# Fitting a nanobody to ThiS

A phenylalanine sits on a loop of ThiS, a bacterial sulfur carrier protein, offering a flat, greasy ring right beside a charged glutamate. That surface is the target for our nanobody. Every structure and outcome here is a computer prediction, untested in the lab.

Target: MPARALTSPPAVTVTVTLNGEALQVRAGTTLADVLAQRGIDPKSVATAVNAEFVPRTARAATVLRTNDSITTFQAIVGG

Starting nanobody: EVQLQESGGGLVQAGGSLRLSCAASGSLEGYDIFGWYRQAPGKQREVVAVIFSDGVAFYVDSVKGRFTISRDNAKNTVYLQMNSLKPEDTAVYYCNVQSEYDPELREWGKGTLVTVSS

Modelled complex:
Amino acid sequence: MPARALTSPPAVTVTVTLNGEALQVRAGTTLADVLAQRGIDPKSVATAVNAEFVPRTARAATVLRTNDSITTFQAIVGG
Amino acid sequence: EVQLQESGGGLVQAGGSLRLSCAASGSLEGYDIFGWYRQAPGKQREVVAVIFSDGVAFYVDSVKGRFTISRDNAKNTVYLQMNSLKPEDTAVYYCNVQSEYDPELREWGKGTLVTVSS
Repeated sequence: MPARALTSPPAVTVTVTLNGEALQVRAGTTLADVLAQRGIDPKSVATAVNAEFVPRTARAATVLRTNDSITTFQAIVGG
Repeated sequence: EVQLQESGGGLVQAGGSLRLSCAASGSLEGYDIFGWYRQAPGKQREVVAVIFSDGVAFYVDSVKGRFTISRDNAKNTVYLQMNSLKPEDTAVYYCNVQSEYDPELREWGKGTLVTVSS
């Protein structure tokens, strides 16, 4: 759209990592969205973003940014 | 308001063990996630282990099989048993309490230094 070309359009995707694997997601994608896209049962894992634990209920409010590092952890005793 | 006091840090040789304690004072109402983090010099603070109020625990891969997080509800205390310590485990270790349901309920301890010498 020419009128919107007065500024560069925002990036459509950002690059994050999931357990070390590079992943491109749309701008505005949340941690909860990434788990759903990968078919990961949200109750089966704990998660951290940039090495900080993110509770399950906070995942939908955690908007991912370029170079965010996502780590998933499995329960030792099958929780 | 809850206050957290860590203890048990110190200097230990590689291969050795330490047990960290985190005593909570005040009400833990609303807090259901208890954790240990560490911050090595020049690095960001990172989660090490968390335990939920139901006893389910999670560990980062670098400590899995060597560290054990546990709770004593009667004493309002969280522990981190650290075995087979390595120099790369050297860090200030922080206790943390959080709520699964209210992200503004989060409290940090002041930290305890663990130094692992080769």

Numbering runs sequentially along each chain, with no antibody scheme. Residues belong to the nanobody unless marked as the target's. Each design modifies the reference, meaning the best sequence so far, initially the starting one.

## 1. Val50Tyr, Tyr59Gly

Q: In CDR2, Val50 rests on target Phe53 and Tyr59 on target Ile76. What happens when one grows and the other loses its side chain?

A: The design ranks far worse, with no reliable docking. Tyrosine may crowd the target's ring, or glycine may loosen the backbone.

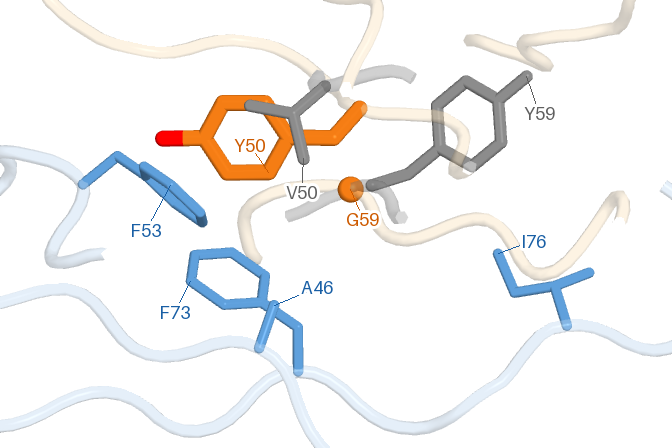
Tyr59Gly and Val50Tyr near target Phe53 and Ile76, with old side chains gray, new ones orange and target residues blue. The close-ups each come from a single predicted structure, whose polar contacts are dashed; some don't hold up in repeat predictions, and the text doesn't count them.

## 2. Ile33Pro, Val50Trp, Ser99Leu

Q: Ile33 in CDR1 touches target Phe53 and Pro55, Val50 shares that ring, and Ser99 in CDR3 has no lasting partner. How do proline, tryptophan and leucine fare?

A: Predicted binding is weaker and the placement uncertain. The first two replacements could both distort the pocket around target Phe53.

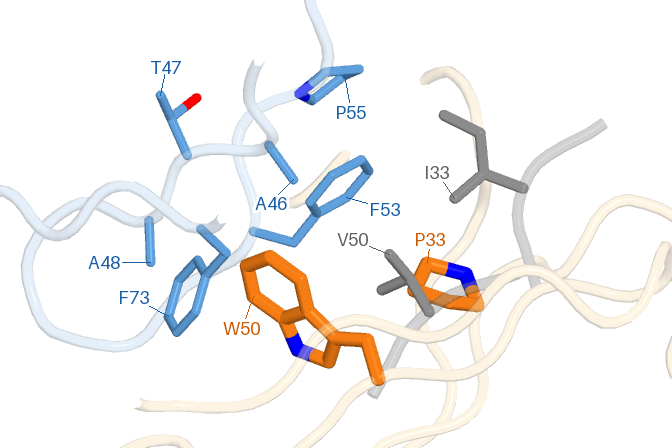
Val50Trp and Ile33Pro beside target Phe53 and Pro55.

## 3. Phe58Val, Gln98Gly, Arg106Gln

Q: Phe58 in CDR2 spans target Val45, Ala46, Phe73, Gln74 and Ala75. In CDR3, Gln98 grazes target Phe53 and Pro55, while Arg106 forms a salt bridge with target Glu52. Can all three be shorter?

A: This combination is predicted to diminish binding sharply, leaving no dependable pose. Losing arginine's positive charge is one plausible cause.

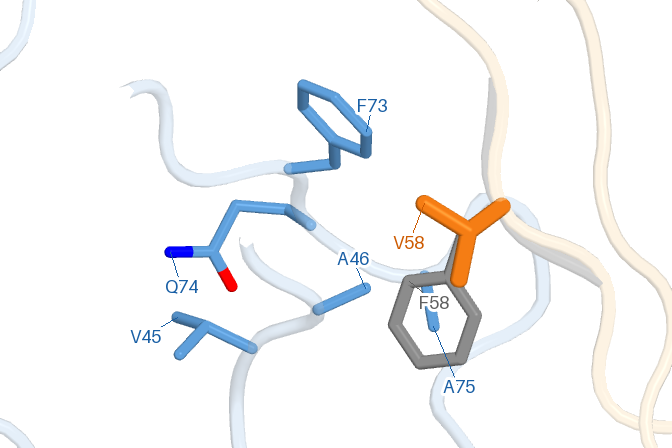
Phe58Val laid onto the reference pose, near target Ala46 and Phe73.

## 4. Phe58Asp, Gln98Asn

Q: What if Phe58, on the patch around target Phe73, becomes acidic, while Gln98, at the edge of target Phe53, shortens by a carbon?

A: The result ranks worse. With the docking unresolved, contacts cannot tell us which replacement matters.

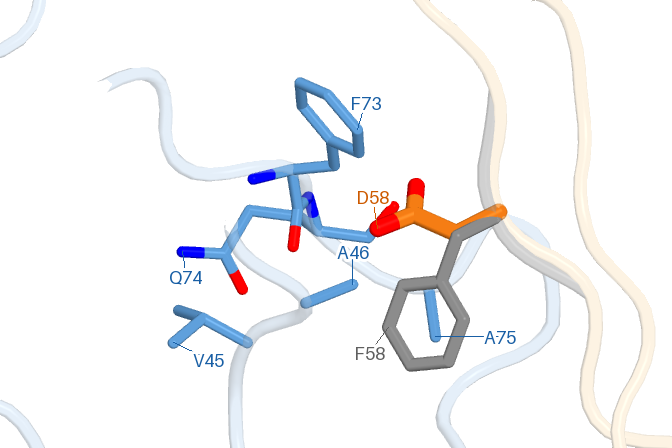
Phe58Asp overlaid on the reference pose, by target Ala46 and Phe73.

## 5. Phe58Asp, Tyr59Phe

Q: Suppose the same aspartate replaces the ring on target Phe73, and Tyr59, against target Ile76, drops its hydroxyl?

A: Predicted binding is essentially unchanged, so the reference stays. Asp58 touches only target Ala46, and Phe59 keeps target Ile76. Gln44 and Gln98 gain hydrogen bonds to the backbone of target Asn50 and Phe53 respectively, while Glu100 loses its salt bridge to target Arg56. The ring at 58 appears dispensable.

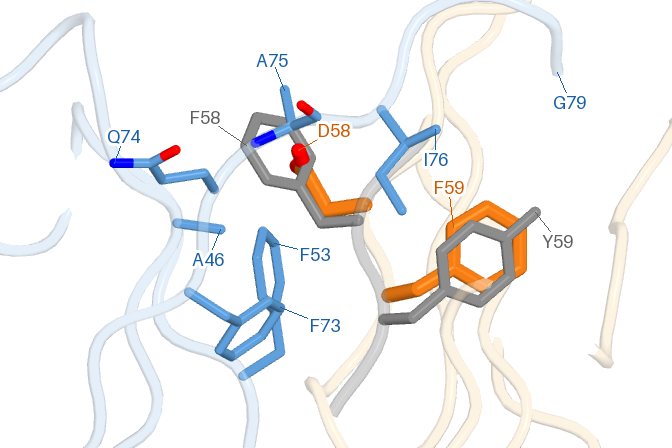
Phe58Asp and Tyr59Phe with target Ala46, Phe73 and Ile76.

## 6. Tyr101His, Arg106Tyr

Q: In CDR3, Tyr101 leans on target Thr57 and Arg106 pairs with target Glu52. Will histidine and tyrosine serve?

A: Predicted binding is much weaker, and no clear arrangement emerges. Tyrosine cannot balance the glutamate's charge, though His101 may contribute too.

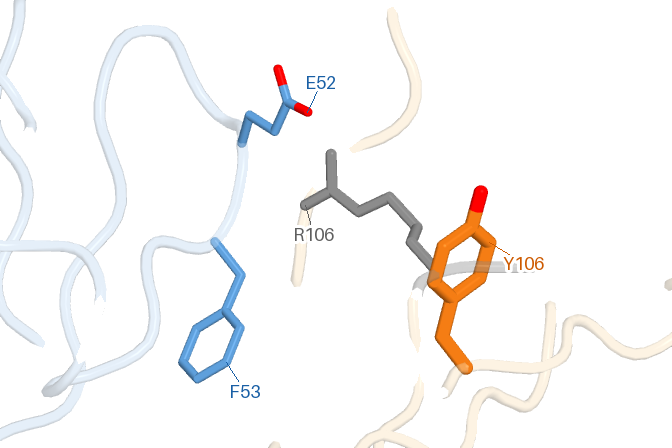
Arg106Tyr beside target Glu52 and Phe53.

## 7. Phe58Gln, Gln98Trp, Arg106Tyr

Q: Phe58 covers target Phe73, Gln98 skims target Phe53, and Arg106 meets target Glu52. What about a polar side chain at the first and aromatics at the others?

A: It ranks far worse, without a trustworthy pose. The missing arginine is again a suspect, as is bulky Trp98.

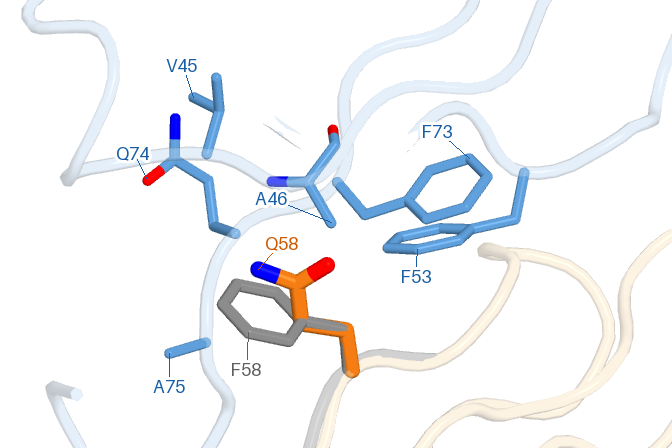
Phe58Gln placed on the reference pose, near target Ala46, Phe53 and Phe73.

## 8. Val50Met, Tyr101Thr

Q: How does a longer, flexible chain do where Val50 meets target Phe53, alongside a smaller one where Tyr101 meets target Thr57?

A: The pair is predicted to diminish binding, and its position is unclear. Every enlargement of Val50 has accompanied a decline, suggesting limited room, although none is made alone.

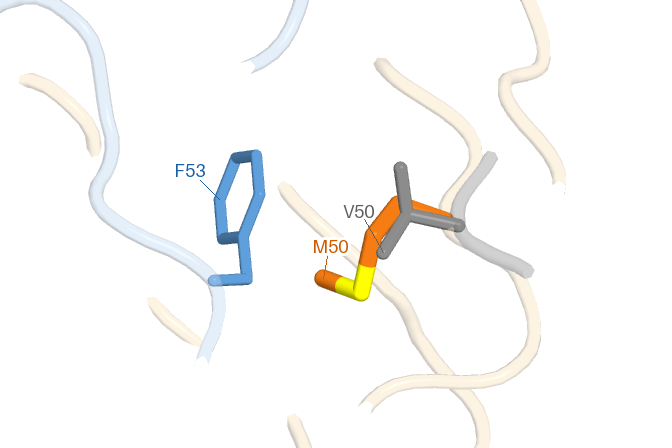
Val50Met next to target Phe53.

## 9. Val56Ile, Phe58Leu, Tyr59Phe

Q: Along CDR2, Val56 brushes target Ala75, Phe58 lies on target Phe73 and its neighbors, and Tyr59 touches target Ile76. What do three conservative replacements do?

A: They rank worse, with no settled docking. The contacts offer no explanation.

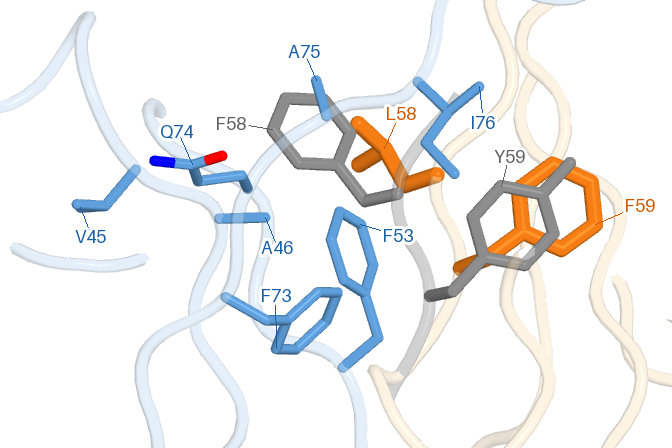
Phe58Leu and Tyr59Phe near target Ala46, Phe73 and Ile76.

## 10. Val56Ile, Glu104Ser

Q: Val56 only just reaches target Ala75, and Glu104 in CDR3 has no consistent contact. Do isoleucine and serine make a difference?

A: The ranking holds about level, and the reference is kept. Ile56 still only brushes target Ala75, Ser104 finds no steady partner, and framework Tyr37 stops packing against target Glu52. Both replacements seem peripheral.

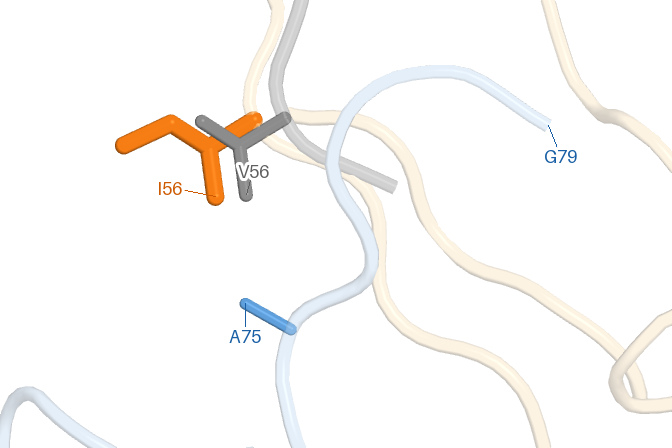
Val56Ile with target Ala75 and Gly79.

## 11. Phe52Trp, Glu100Val

Q: Phe52 in CDR2 lies against target Phe53. Glu100 in CDR3 pairs with target Arg56, and both touches target Thr57 and hydrogen-bonds to it through the backbone. How do tryptophan and valine compare?

A: Predicted binding is far weaker and the pose doubtful. Tryptophan may crowd the ring, or branched valine may disturb the backbone bond.

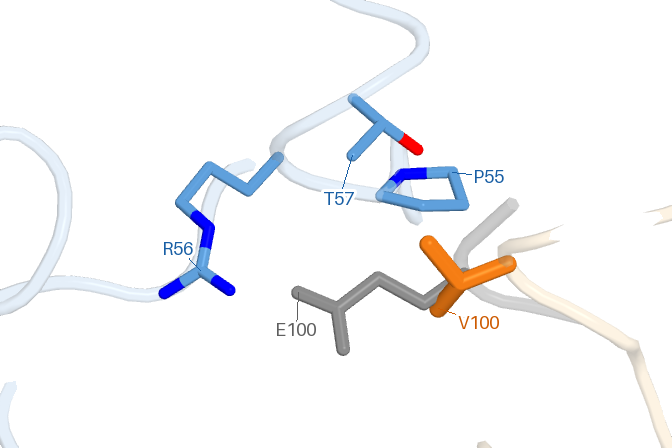
Glu100Val superimposed on the reference pose, by target Pro55, Arg56 and Thr57.

## 12. Gln98Phe, Glu100Ser, Arg106His

Q: Gln98 borders target Phe53, while Glu100 and Arg106 make salt bridges to target Arg56 and Glu52 respectively. What follows from replacing all three?

A: The design ranks much worse and cannot be placed reliably. Mostly neutral histidine is probably a poor stand-in for arginine, but the other replacements cloud the cause.

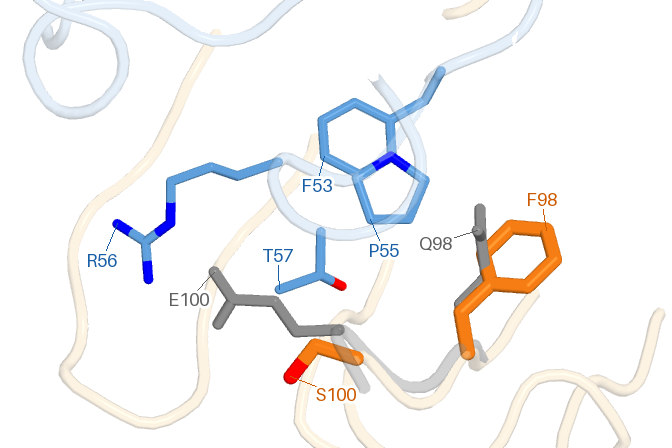
Glu100Ser and Gln98Phe laid onto the reference pose, near target Phe53, Arg56 and Thr57.

## 13. Phe58Tyr, Glu100Asn

Q: What if Phe58, spread over the target's Phe73 patch, gains a hydroxyl, and Glu100, facing target Arg56 and Thr57, becomes a neutral amide?

A: Predicted binding hardly moves, and the reference stands. Tyr58 keeps the patch except target Val45. Asn100 loses the salt bridge but retains its hold on target Thr57, adding a hydrogen bond, while Tyr101 slips off that threonine. The charge at 100 looks optional.

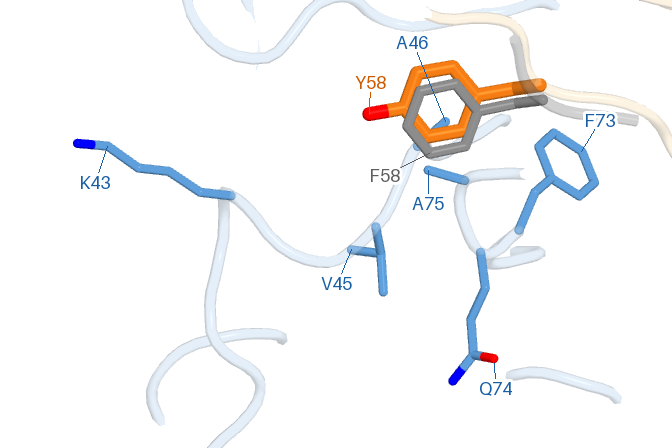
Phe58Tyr with target Ala46, Phe73, Gln74 and Ala75.

## 14. Tyr59Pro, Glu100Met

Q: Tyr59 contacts target Ile76, and Glu100 engages target Arg56 and Thr57. How does a nonpolar pair do here?

A: It is predicted to boost binding greatly and becomes the new reference. Pro59 still meets target Ile76. Met100 gives up the salt bridge but keeps the packing and backbone bond to target Thr57. With no added partners, contacts don't explain the gain. Proline may stiffen the backbone, or methionine may be easier to bury than glutamate.

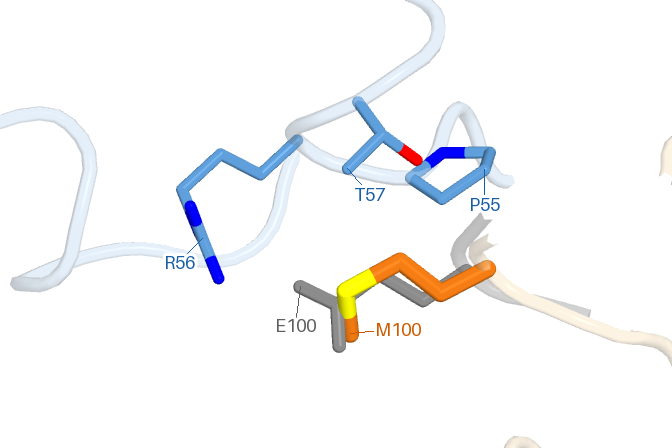
Glu100Met beside target Pro55, Arg56 and Thr57.

## 15. Phe52Glu, Phe58Ser

Q: Phe52 touches target Phe53, and Phe58 stretches from target Val45 to Ala75. What happens when both rings give way to polar side chains?

A: The design ranks better, so both replacements join the reference. The nanobody's Glu52 only grazes target Phe53, Ser58 touches just target Phe73, and Val56 now packs against target Ala75. Shedding bulk may let CDR2 settle closer.

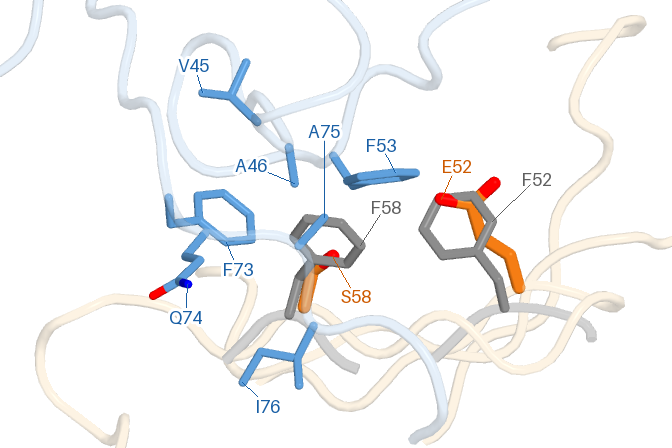
Phe58Ser and Phe52Glu near target Phe53, Phe73 and Ala75.

## 16. Val56Thr, Ala57Val, Ser99Asn

Q: Val56 rests on target Ala75, Ala57 in CDR2 shares a backbone hydrogen bond with target Ile76, and Ser99 lightly touches target Pro55. What do threonine, valine and asparagine bring?

A: Predicted binding is stronger, and all three are kept. Thr56 and Asn99 preserve the old contacts. Val57 keeps the backbone bond and adds packing on target Ile76, while Gln98 gains a hydrogen bond to the backbone of target Phe53. Valine's liking for extended backbones may help, though its effect isn't isolated.

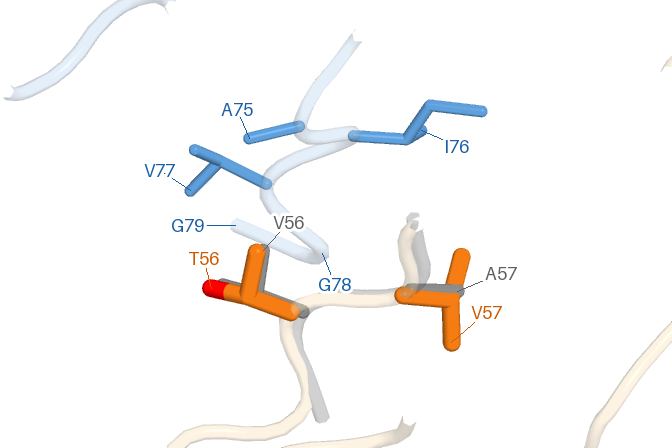
Ala57Val and Val56Thr along target Ala75, Ile76 and Val77.

## What ThiS wants

Design 16 is the best overall, ranking far better than the start with a confidently predicted interface. It carries Phe52Glu, Val56Thr, Ala57Val, Phe58Ser, Tyr59Pro, Ser99Asn and Glu100Met.

Final nanobody: EVQLQESGGGLVQAGGSLRLSCAASGSLEGYDIFGWYRQAPGKQREVVAVIESDGTVSPVDSVKGRFTISRDNAKNTVYLQMNSLKPEDTAVYYCNVQNMYDPELREWGKGTLVTVSS

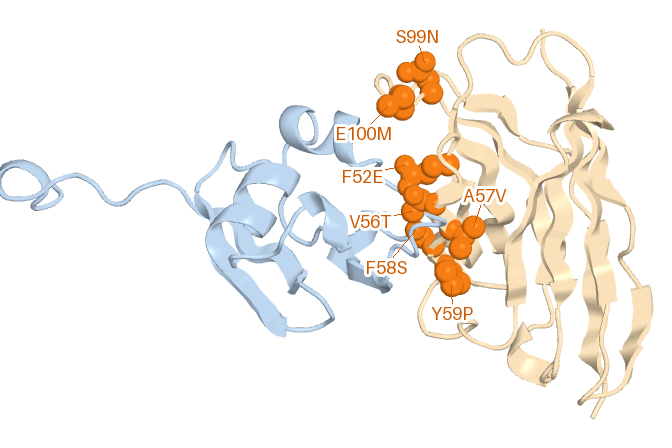
The final complex, with the target pale blue, the nanobody pale orange and replaced side chains as orange spheres.

The predictions favor compact hydrophobic side chains, Ile33 and Val50, against target Phe53, with Tyr37 and Gln98 hydrogen-bonding to its backbone. They favor a positive Arg106 opposite target Glu52, and framework Val47 pairing backbones with target Ala51.

Along the target's stretch from Phe73 to Ile76, modest side chains suffice: Ser58 and Val60 meet the ring, Thr56 meets the alanine, and Val57 and Pro59 meet the isoleucine. At target Thr57, the preferred arrangement is Met100 with its backbone bond, beside Tyr101. Neither a ring at 52 or 58 nor a salt bridge to target Arg56 appears necessary.

The predictions argue against enlarging Val50 or replacing Gln98, Tyr101 or, above all, Arg106. Each was only ever changed alongside other residues, so these cautions remain inferences.